The target is a nuclear transport factor 2 family protein from Alphaproteobacteria: MMSLKINPLPGVLAGILLASSVPASAEEEPVASAAVQQEFDAFIARFRAALAADDATAVAGMTQFPFMPYLDEGGSSDAAAFRAESYPRFLAAKARRCLARRNAIHDREPDGGETFVIFCGDLGYYFHMTQDGFRFTEVGPND

Our starting design is an 88-residue helical minibinder: MTEEEKIKLPAITAGLREANQNVRKLKITLRDGDTTPKARKKMKKWIEKTKKLIAKLEAIDLPAMADLVKRFIKHYREVLARAEKVLA

The predicted pose of the binder on its target:
Amino acid sequence: MMSLKINPLPGVLAGILLASSVPASAEEEPVASAAVQQEFDAFIARFRAALAADDATAVAGMTQFPFMPYLDEGGSSDAAAFRAESYPRFLAAKARRCLARRNAIHDREPDGGETFVIFCGDLGYYFHMTQDGFRFTEVGPND
Amino acid sequence: MTEEEKIKLPAITAGLREANQNVRKLKITLRDGDTTPKARKKMKKWIEKTKKLIAKLEAIDLPAMADLVKRFIKHYREVLARAEKVLA
Repeated sequence: MMSLKINPLPGVLAGILLASSVPASAEEEPVASAAVQQEFDAFIARFRAALAADDATAVAGMTQFPFMPYLDEGGSSDAAAFRAESYPRFLAAKARRCLARRNAIHDREPDGGETFVIFCGDLGYYFHMTQDGFRFTEVGPND
Repeated sequence: MTEEEKIKLPAITAGLREANQNVRKLKITLRDGDTTPKARKKMKKWIEKTKKLIAKLEAIDLPAMADLVKRFIKHYREVLARAEKVLA
């Protein structure tokens, strides 16, 4: 499952490996800058619309690959695998309803990477800023 | 990519990913000011998991990633210190 030619780190460590996209002064703020927040708001609205339509293809288009590269069970190397395996596993109807109504929580990584998370049930759903804008990148435990 | 890198890089990536998620949960709880007994129990759990992950990350000798790993561990330790102060 090797559909991406990008360094395998970006999908997991996207916010970790970015060295220059965020000004140093932005690292010191507890909240997202207005520009980052506006970009995330536009992204999450599109993501939520795709979820409401149960449109796995559209959601895959907003997902970074490899998706969850460490956890092969549940992760995906490309959009086709995501639609077949990750989407039904993590984005079933209950999760989609929760993601539609829960507030996202911002965090900035030590290297300036911008992250938002939405917690739904036993899972956190993570969105990272990339060079191409925000992407859905991983899921992790909400314990 | 060397054979050493093929083995160690996924281990570092997984460790950083898990530690980031635990540390983020600590940061959110601290930001919310939640000091209920339930929150304190969860924070103790996340602190212990993070300490174990730091130890695992420090044990992996991959010079190409060493500076990045050190930078993230410094952040983790700063958050752990804040959390332990709240729990004291």

The site is a set of target strands and their neighboring loops. Binder helix 1 lies across the target's Ile105, Phe119 and Tyr126, among the acidic Asp107, Glu109 and Glu138, and reaches its loop residue Tyr70. Helix 2 meets target Asp143, and helix 3 covers target Pro110 and Asp111.

Every structure and binding effect here is computed, not measured. Each step changes the running best, and we carry forward only changes that rank higher.

## Step 1: Phe72Arg

For Phe72Arg, the model predicts greatly impaired binding. The binder's phenylalanine, in helix 3, rests against target Pro110 and Asp111, and with arginine no reliable pose emerges. A positive charge near aspartate sounds attractive, but this loop seems to prefer a flat, nonpolar ring.

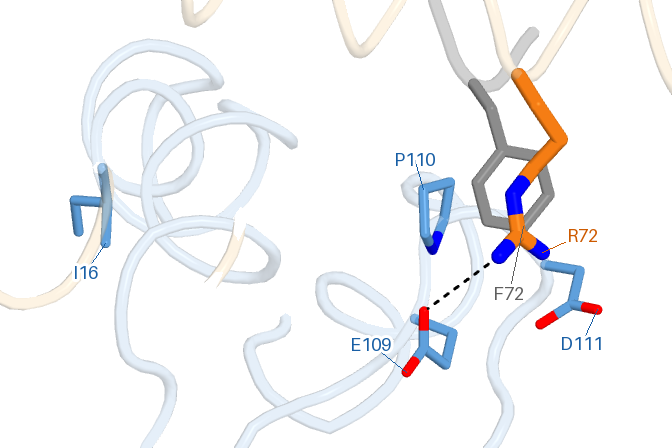
Phe72Arg near target Pro110 and Asp111, with the old side chain gray, the new one orange and target residues blue. In every panel, a dashed line is a polar contact in that particular model; a bond that most other predictions lack is treated as absent in the text.

## Step 2: Trp46Tyr

Predicted binding after Trp46Tyr deteriorates. In helix 2, tryptophan both touches target Asp143 and hydrogen-bonds to it, while the tyrosine variant cannot be placed with confidence. Both are aromatic donors, so the size and geometry of the indole probably matter.

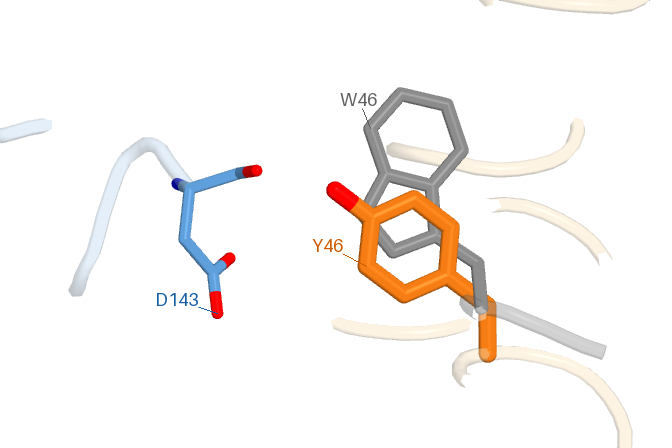
Trp46Tyr beside target Asp143.

## Step 3: Arg17Ile and Arg71Leu

The variant with Arg17Ile and Arg71Leu is expected to bind more strongly than the running best. Binder position 17 trades a salt bridge with target Glu138 for packing against Pro69. Binder position 71, which only grazed the target, now settles onto its Pro110 and Asp111, and the binder's Pro10 and Thr13 gain contact with target Tyr70. Compact nonpolar side chains may seat the helices better, though we cannot credit either change alone. We carry both forward.

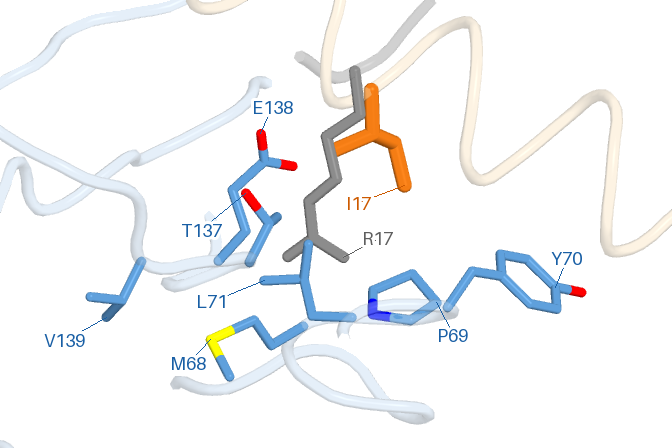
Arg17Ile with target Pro69, Tyr70 and Glu138.

## Step 4: Lys27Tyr

The computed call for Lys27Tyr is a large loss. This helix 1 lysine forms a salt bridge with target Asp107. Tyrosine replaces the charge with a bulky ring, and either difference could explain why the pose becomes uncertain.

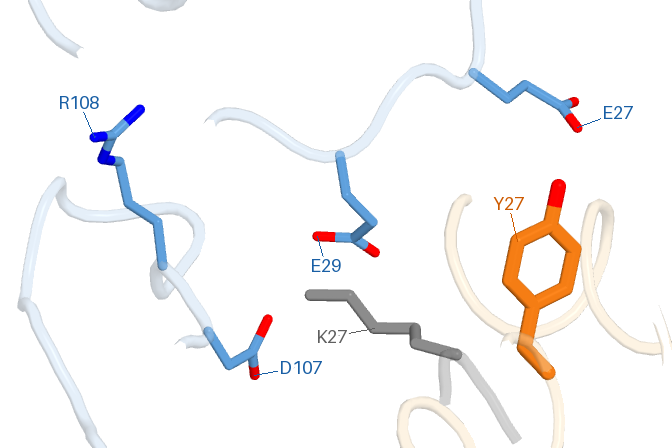
Lys27Tyr, laid onto the earlier pose, near target Asp107 and Arg108.

## Step 5: Arg24Pro and Arg82Glu

Together, Arg24Pro and Arg82Glu are predicted to be strongly unfavorable. Binder Arg24 pairs with target Asp107 and Glu109 and lies against Thr115 and Tyr126; proline keeps only packing with Asp107. Binder position 82 loses its salt bridge to target Glu27. The pose shifts, and contacts with target Phe119 and Asp143 drop away. Proline may distort helix 1 and glutamate may repel the target, but we cannot separate the two.

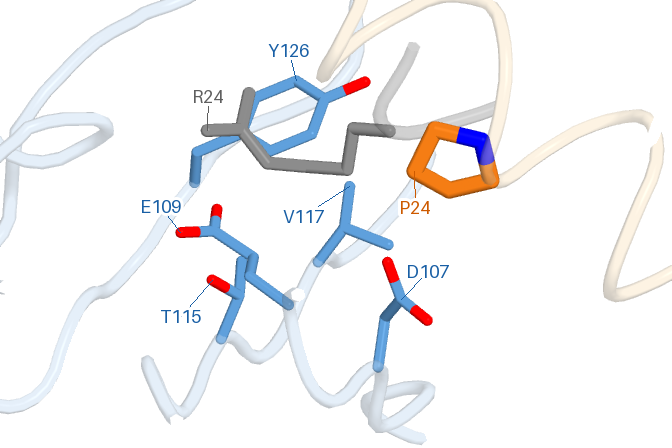
Arg24Pro facing target Asp107, Glu109 and Tyr126.

## Step 6: Leu68Tyr

Leu68Tyr likely makes a better binder, according to the model. In the running best, this helix 3 leucine only brushes target Asp111. Tyrosine packs against target Ile16 and Asp111 and hydrogen-bonds to the aspartate, so its longer reach and polar tip seem to suit this loop. We keep it.

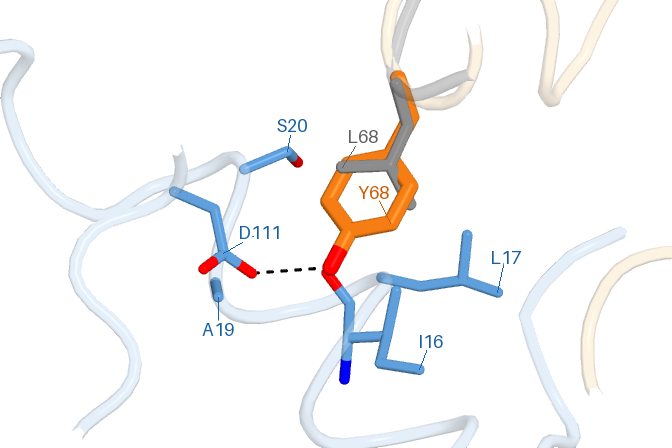
Leu68Tyr near target Ile16 and Asp111, with the old binder laid onto the new pose.

## Step 7: Leu9Glu and Tyr68Leu

For Leu9Glu with Tyr68Leu, the model predicts severely impaired binding. No dependable pose remains. Removing binder Tyr68 gives up its hydrogen bond to target Asp111, but that alone would just return us to the step 3 design. This points to harm from binder Glu9 as well, although the leucine it replaces has no stable target contact.

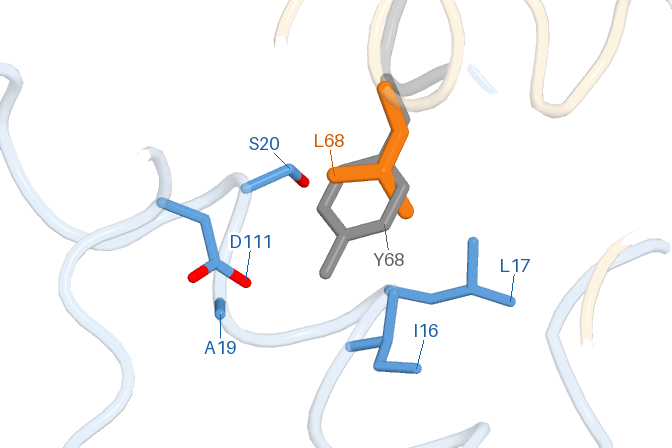
Tyr68Leu, laid onto the earlier pose, near target Ile16 and Asp111.

## Step 8: Leu9Phe and Asn20His

After Leu9Phe and Asn20His, predicted binding deteriorates sharply. Binder Leu9 has no lasting partner on the target and Asn20 only skims target Glu109, yet the variant cannot be reliably placed. The contacts do not explain this result.

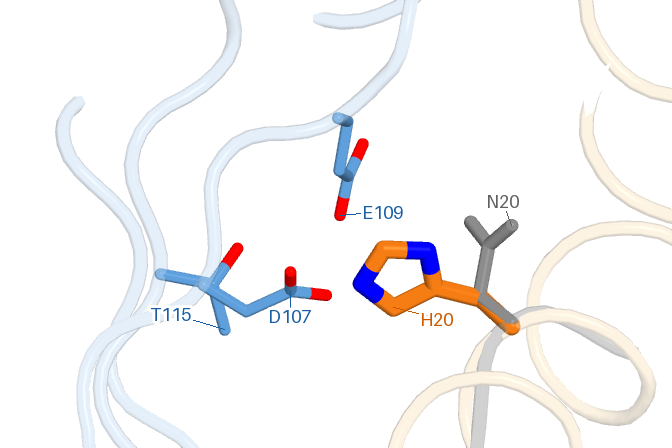
Asn20His, laid onto the earlier pose, near target Asp107, Glu109 and Thr115.

## Step 9: Arg24Ile

The Arg24Ile variant is computed to bind more strongly than the running best. It gives up salt bridges to target Asp107 and Glu109 and contact with Thr115, while still packing against Asp107 and Tyr126. Salt bridges carry a cost in shedding water and immobilizing a long side chain, so compact packing may be the better bargain on these strands. We carry Ile24 forward.

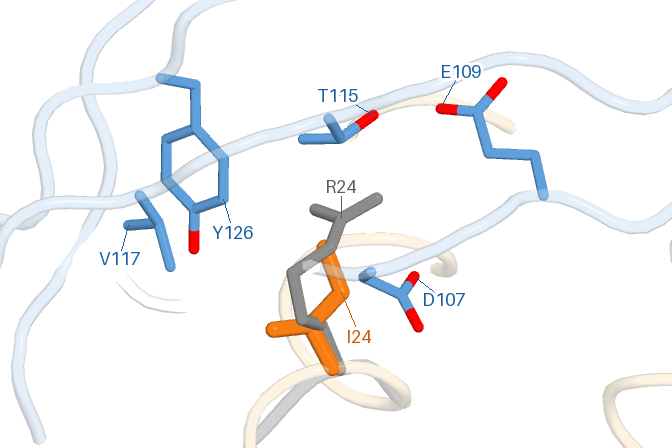
Arg24Ile facing target Asp107, Glu109 and Tyr126.

## Step 10: Gln21Ile

The predicted call for Gln21Ile is a large loss. Glutamine, in helix 1, leans on target Tyr126. Isoleucine keeps that contact and adds target Gly140 and Pro141, but the pose shifts, with helix 1 making new contacts to target Leu9, Leu13 and Tyr70. Perhaps the branched side chain fits only by moving the binder.

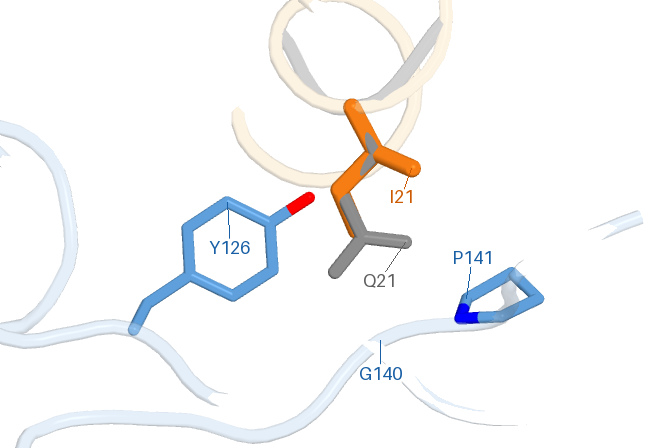
Gln21Ile near target Tyr126, Gly140 and Pro141, with the old binder laid onto the new pose.

## Step 11: Lys25Gly and Arg31Ala

The modelled effect of Lys25Gly with Arg31Ala is strongly unfavorable. Binder Lys25 packs against target Phe119, hydrogen-bonds to the Pro141 backbone and pairs with Asp143, while binder Arg31 touches target Glu29. All of that disappears, and the binder's Trp46 and Lys49 also let go of Asp143. Glycine may loosen the helix too, but neither change is tested alone.

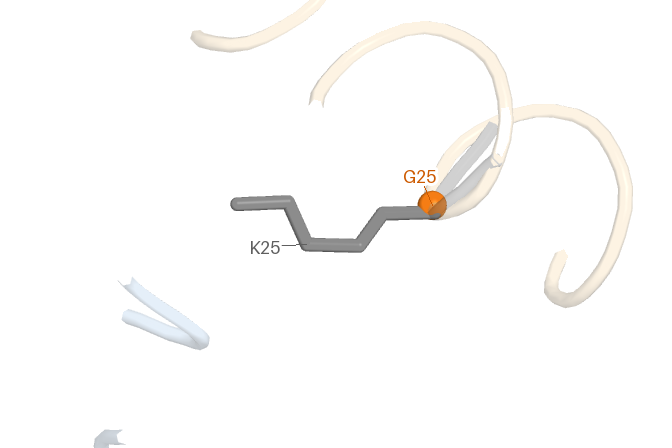
Lys25Gly, with the old binder laid onto the new pose and no target residue close enough to draw.

## Step 12: Lys42Glu

For Lys42Glu, the model predicts much weaker binding. This helix 2 lysine lies against target Asp143, and the glutamate variant finds no convincing pose. Repulsion between two negative charges is a plausible reason.

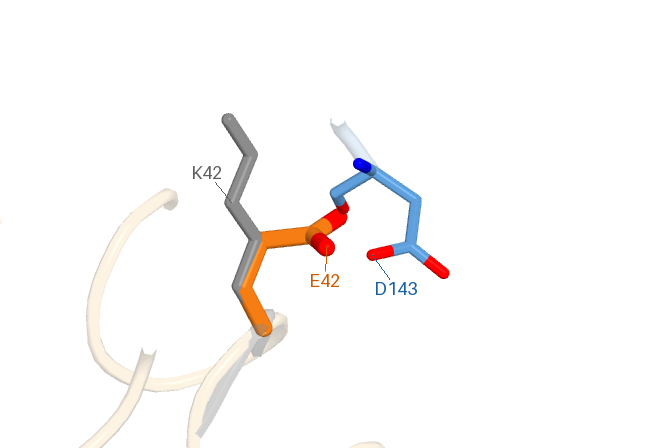
Lys42Glu, laid onto the earlier pose, beside target Asp143.

## Step 13: Ile17Val

Predicted binding after Ile17Val remains comparable. Valine keeps contact with target Glu138 and exchanges Pro69 for Val12, while binder Thr13 picks up target Leu9. Either branched nonpolar residue seems to serve, and Ile17 stays.

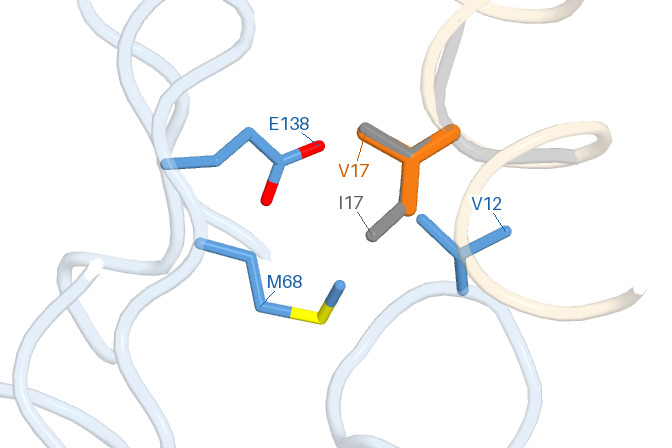
Ile17Val near target Val12, Met68 and Glu138, with the old binder laid onto the new pose.

## Step 14: Gln21Arg

The Gln21Arg variant is expected to bind less strongly than the running best. Arginine retains target Tyr126, reaches Gly140 and Pro141, forms a salt bridge with Glu138 and hydrogen-bonds to the Val139 backbone. Meanwhile, binder Ile17 loses its contact with Glu138. As with isoleucine at position 21, added contacts may come at the expense of the surrounding fit.

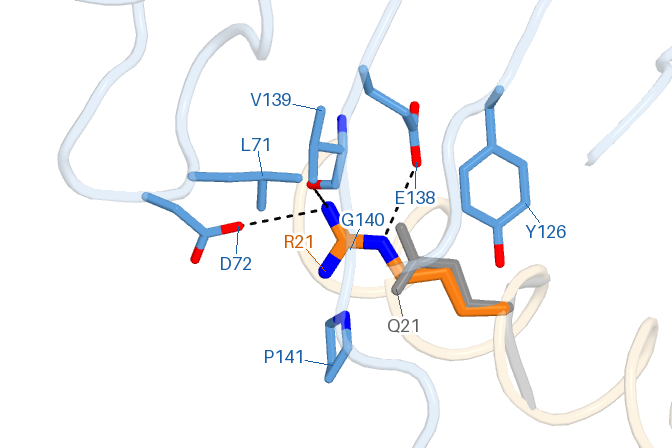
Gln21Arg near target Tyr126, Glu138 and Val139, with the old binder laid onto the new pose.

## Step 15: Lys27Arg

The computed call for Lys27Arg is a large loss. Lysine both packs against target Asp107 and pairs with its charge. Arginine is also positive, yet yields no trustworthy pose. Taken with the tyrosine variant, this suggests that lysine's slender shape matters and charge alone is not enough.

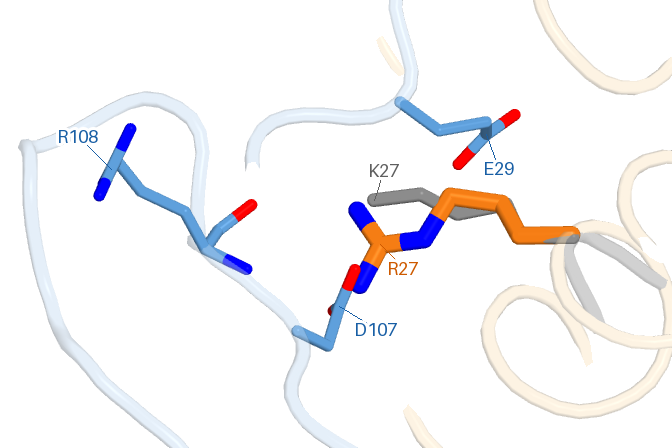
Lys27Arg, laid onto the earlier pose, near target Glu29, Asp107 and Arg108.

## Step 16: Ile28Tyr

The predicted effect of Ile28Tyr is about neutral. This helix 1 isoleucine touches target Ile105 and Phe119, whereas tyrosine touches only Ile105. The broader ring may make up for the missing contact. We stay with Ile28.

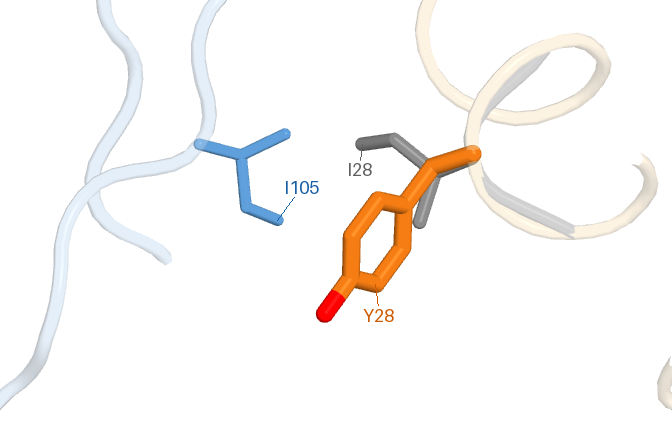
Ile28Tyr beside target Ile105, with the old binder laid onto the new pose.

## Step 17: Lys25His

Lys25His likely makes a poorer binder, according to the model. Histidine preserves the contact with target Phe119 and the Pro141 backbone hydrogen bond, and adds Asn142, but loses the salt bridge to Asp143. The binder's Lys45 and Trp46 also lose their hydrogen bonds to that aspartate. Lysine's charge may hold it in place for helix 2, which a shorter, mostly neutral histidine would struggle to do.

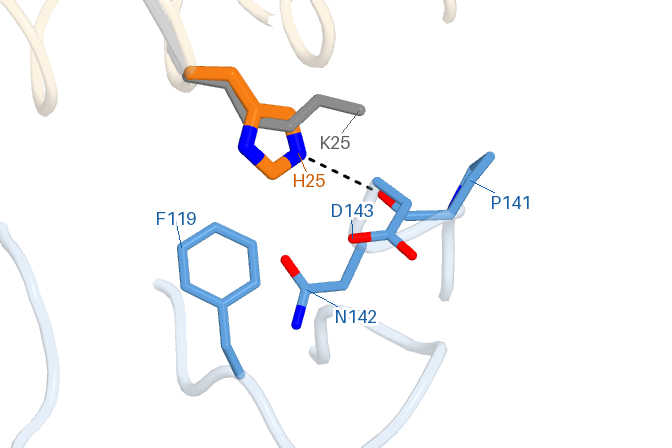
Lys25His near target Phe119, Pro141, Asn142 and Asp143, with the old binder laid onto the new pose.

## Step 18: Pro10Val and Asn20Ser

For Pro10Val with Asn20Ser, the model predicts essentially unaltered binding. The pose shifts, binder position 10 moves from target Tyr70 to Ile6, and binder position 20 gives up its faint contact with target Glu109. These contacts appear replaceable, and we keep neither change.

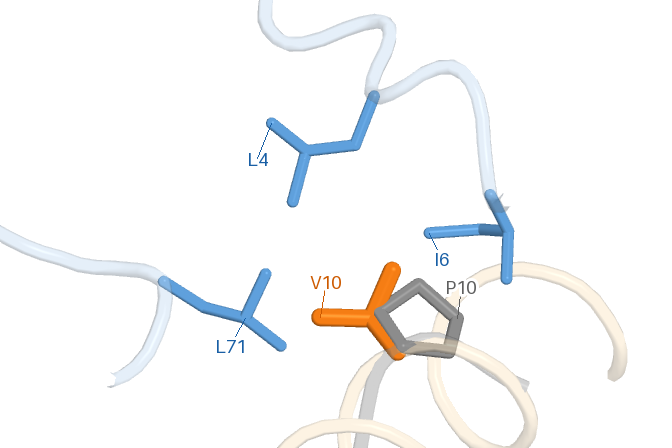
Pro10Val near target Leu4, Ile6 and Leu71, with the old binder laid onto the new pose.

## Step 19: Ala14Trp and Ile24Gln

After Ala14Trp and Ile24Gln, computed binding deteriorates. Tryptophan extends alanine's contact with target Tyr70 to the target's Met68 and Leu71. Glutamine adds a hydrogen bond to target Asp107 but loses Tyr126. Either the new bulk or the lost nonpolar packing could be responsible.

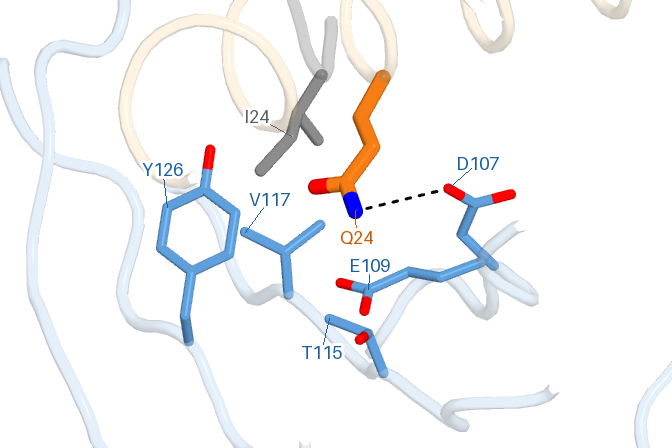
Ile24Gln facing target Asp107, Glu109 and Tyr126.

## The design and its target

The highest-ranked design carries Arg17Ile, Arg24Ile, Leu68Tyr and Arg71Leu: MTEEEKIKLPAITAGLIEANQNVIKLKITLRDGDTTPKARKKMKKWIEKTKKLIAKLEAIDLPAMADYVKLFIKHYREVLARAEKVLA

It is predicted to bind far better than the start, and its interface is modelled with confidence.

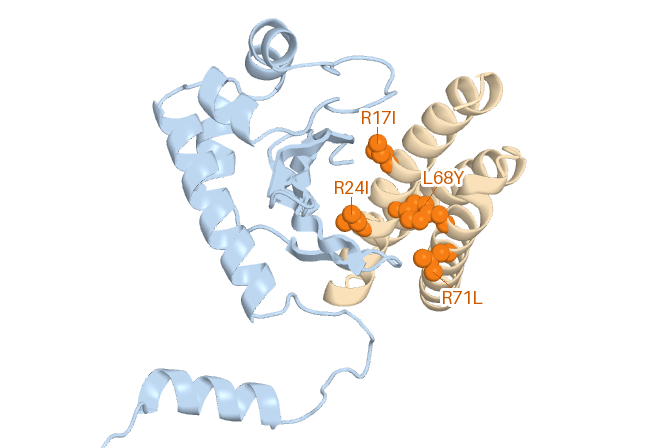
The final complex, with the target pale blue, the binder pale orange and side chains that differ from the start as orange spheres.

So what does this target want? Along binder helix 1, the predictions favor compact nonpolar residues at 17 and 24, even beside target acids, and glutamine at 21 against target Tyr126. Position 28 accepts isoleucine or tyrosine. They favor lysine at 25 for target Asp143 and at 27 for target Asp107.

In helix 2, they favor Trp46 and nearby lysines around target Asp143. In helix 3, they favor Tyr68, Leu71 and Phe72 covering the target's Pro110 and Asp111 loop, with tyrosine supplying a hydrogen bond.

The predictions argue against an acid at binder position 42, arginine at 27 or 72 and, less certainly, proline or glycine in the middle of helix 1. They also warn us against adding contacts for their own sake, since both replacements at 21 touch more of the target and rank lower.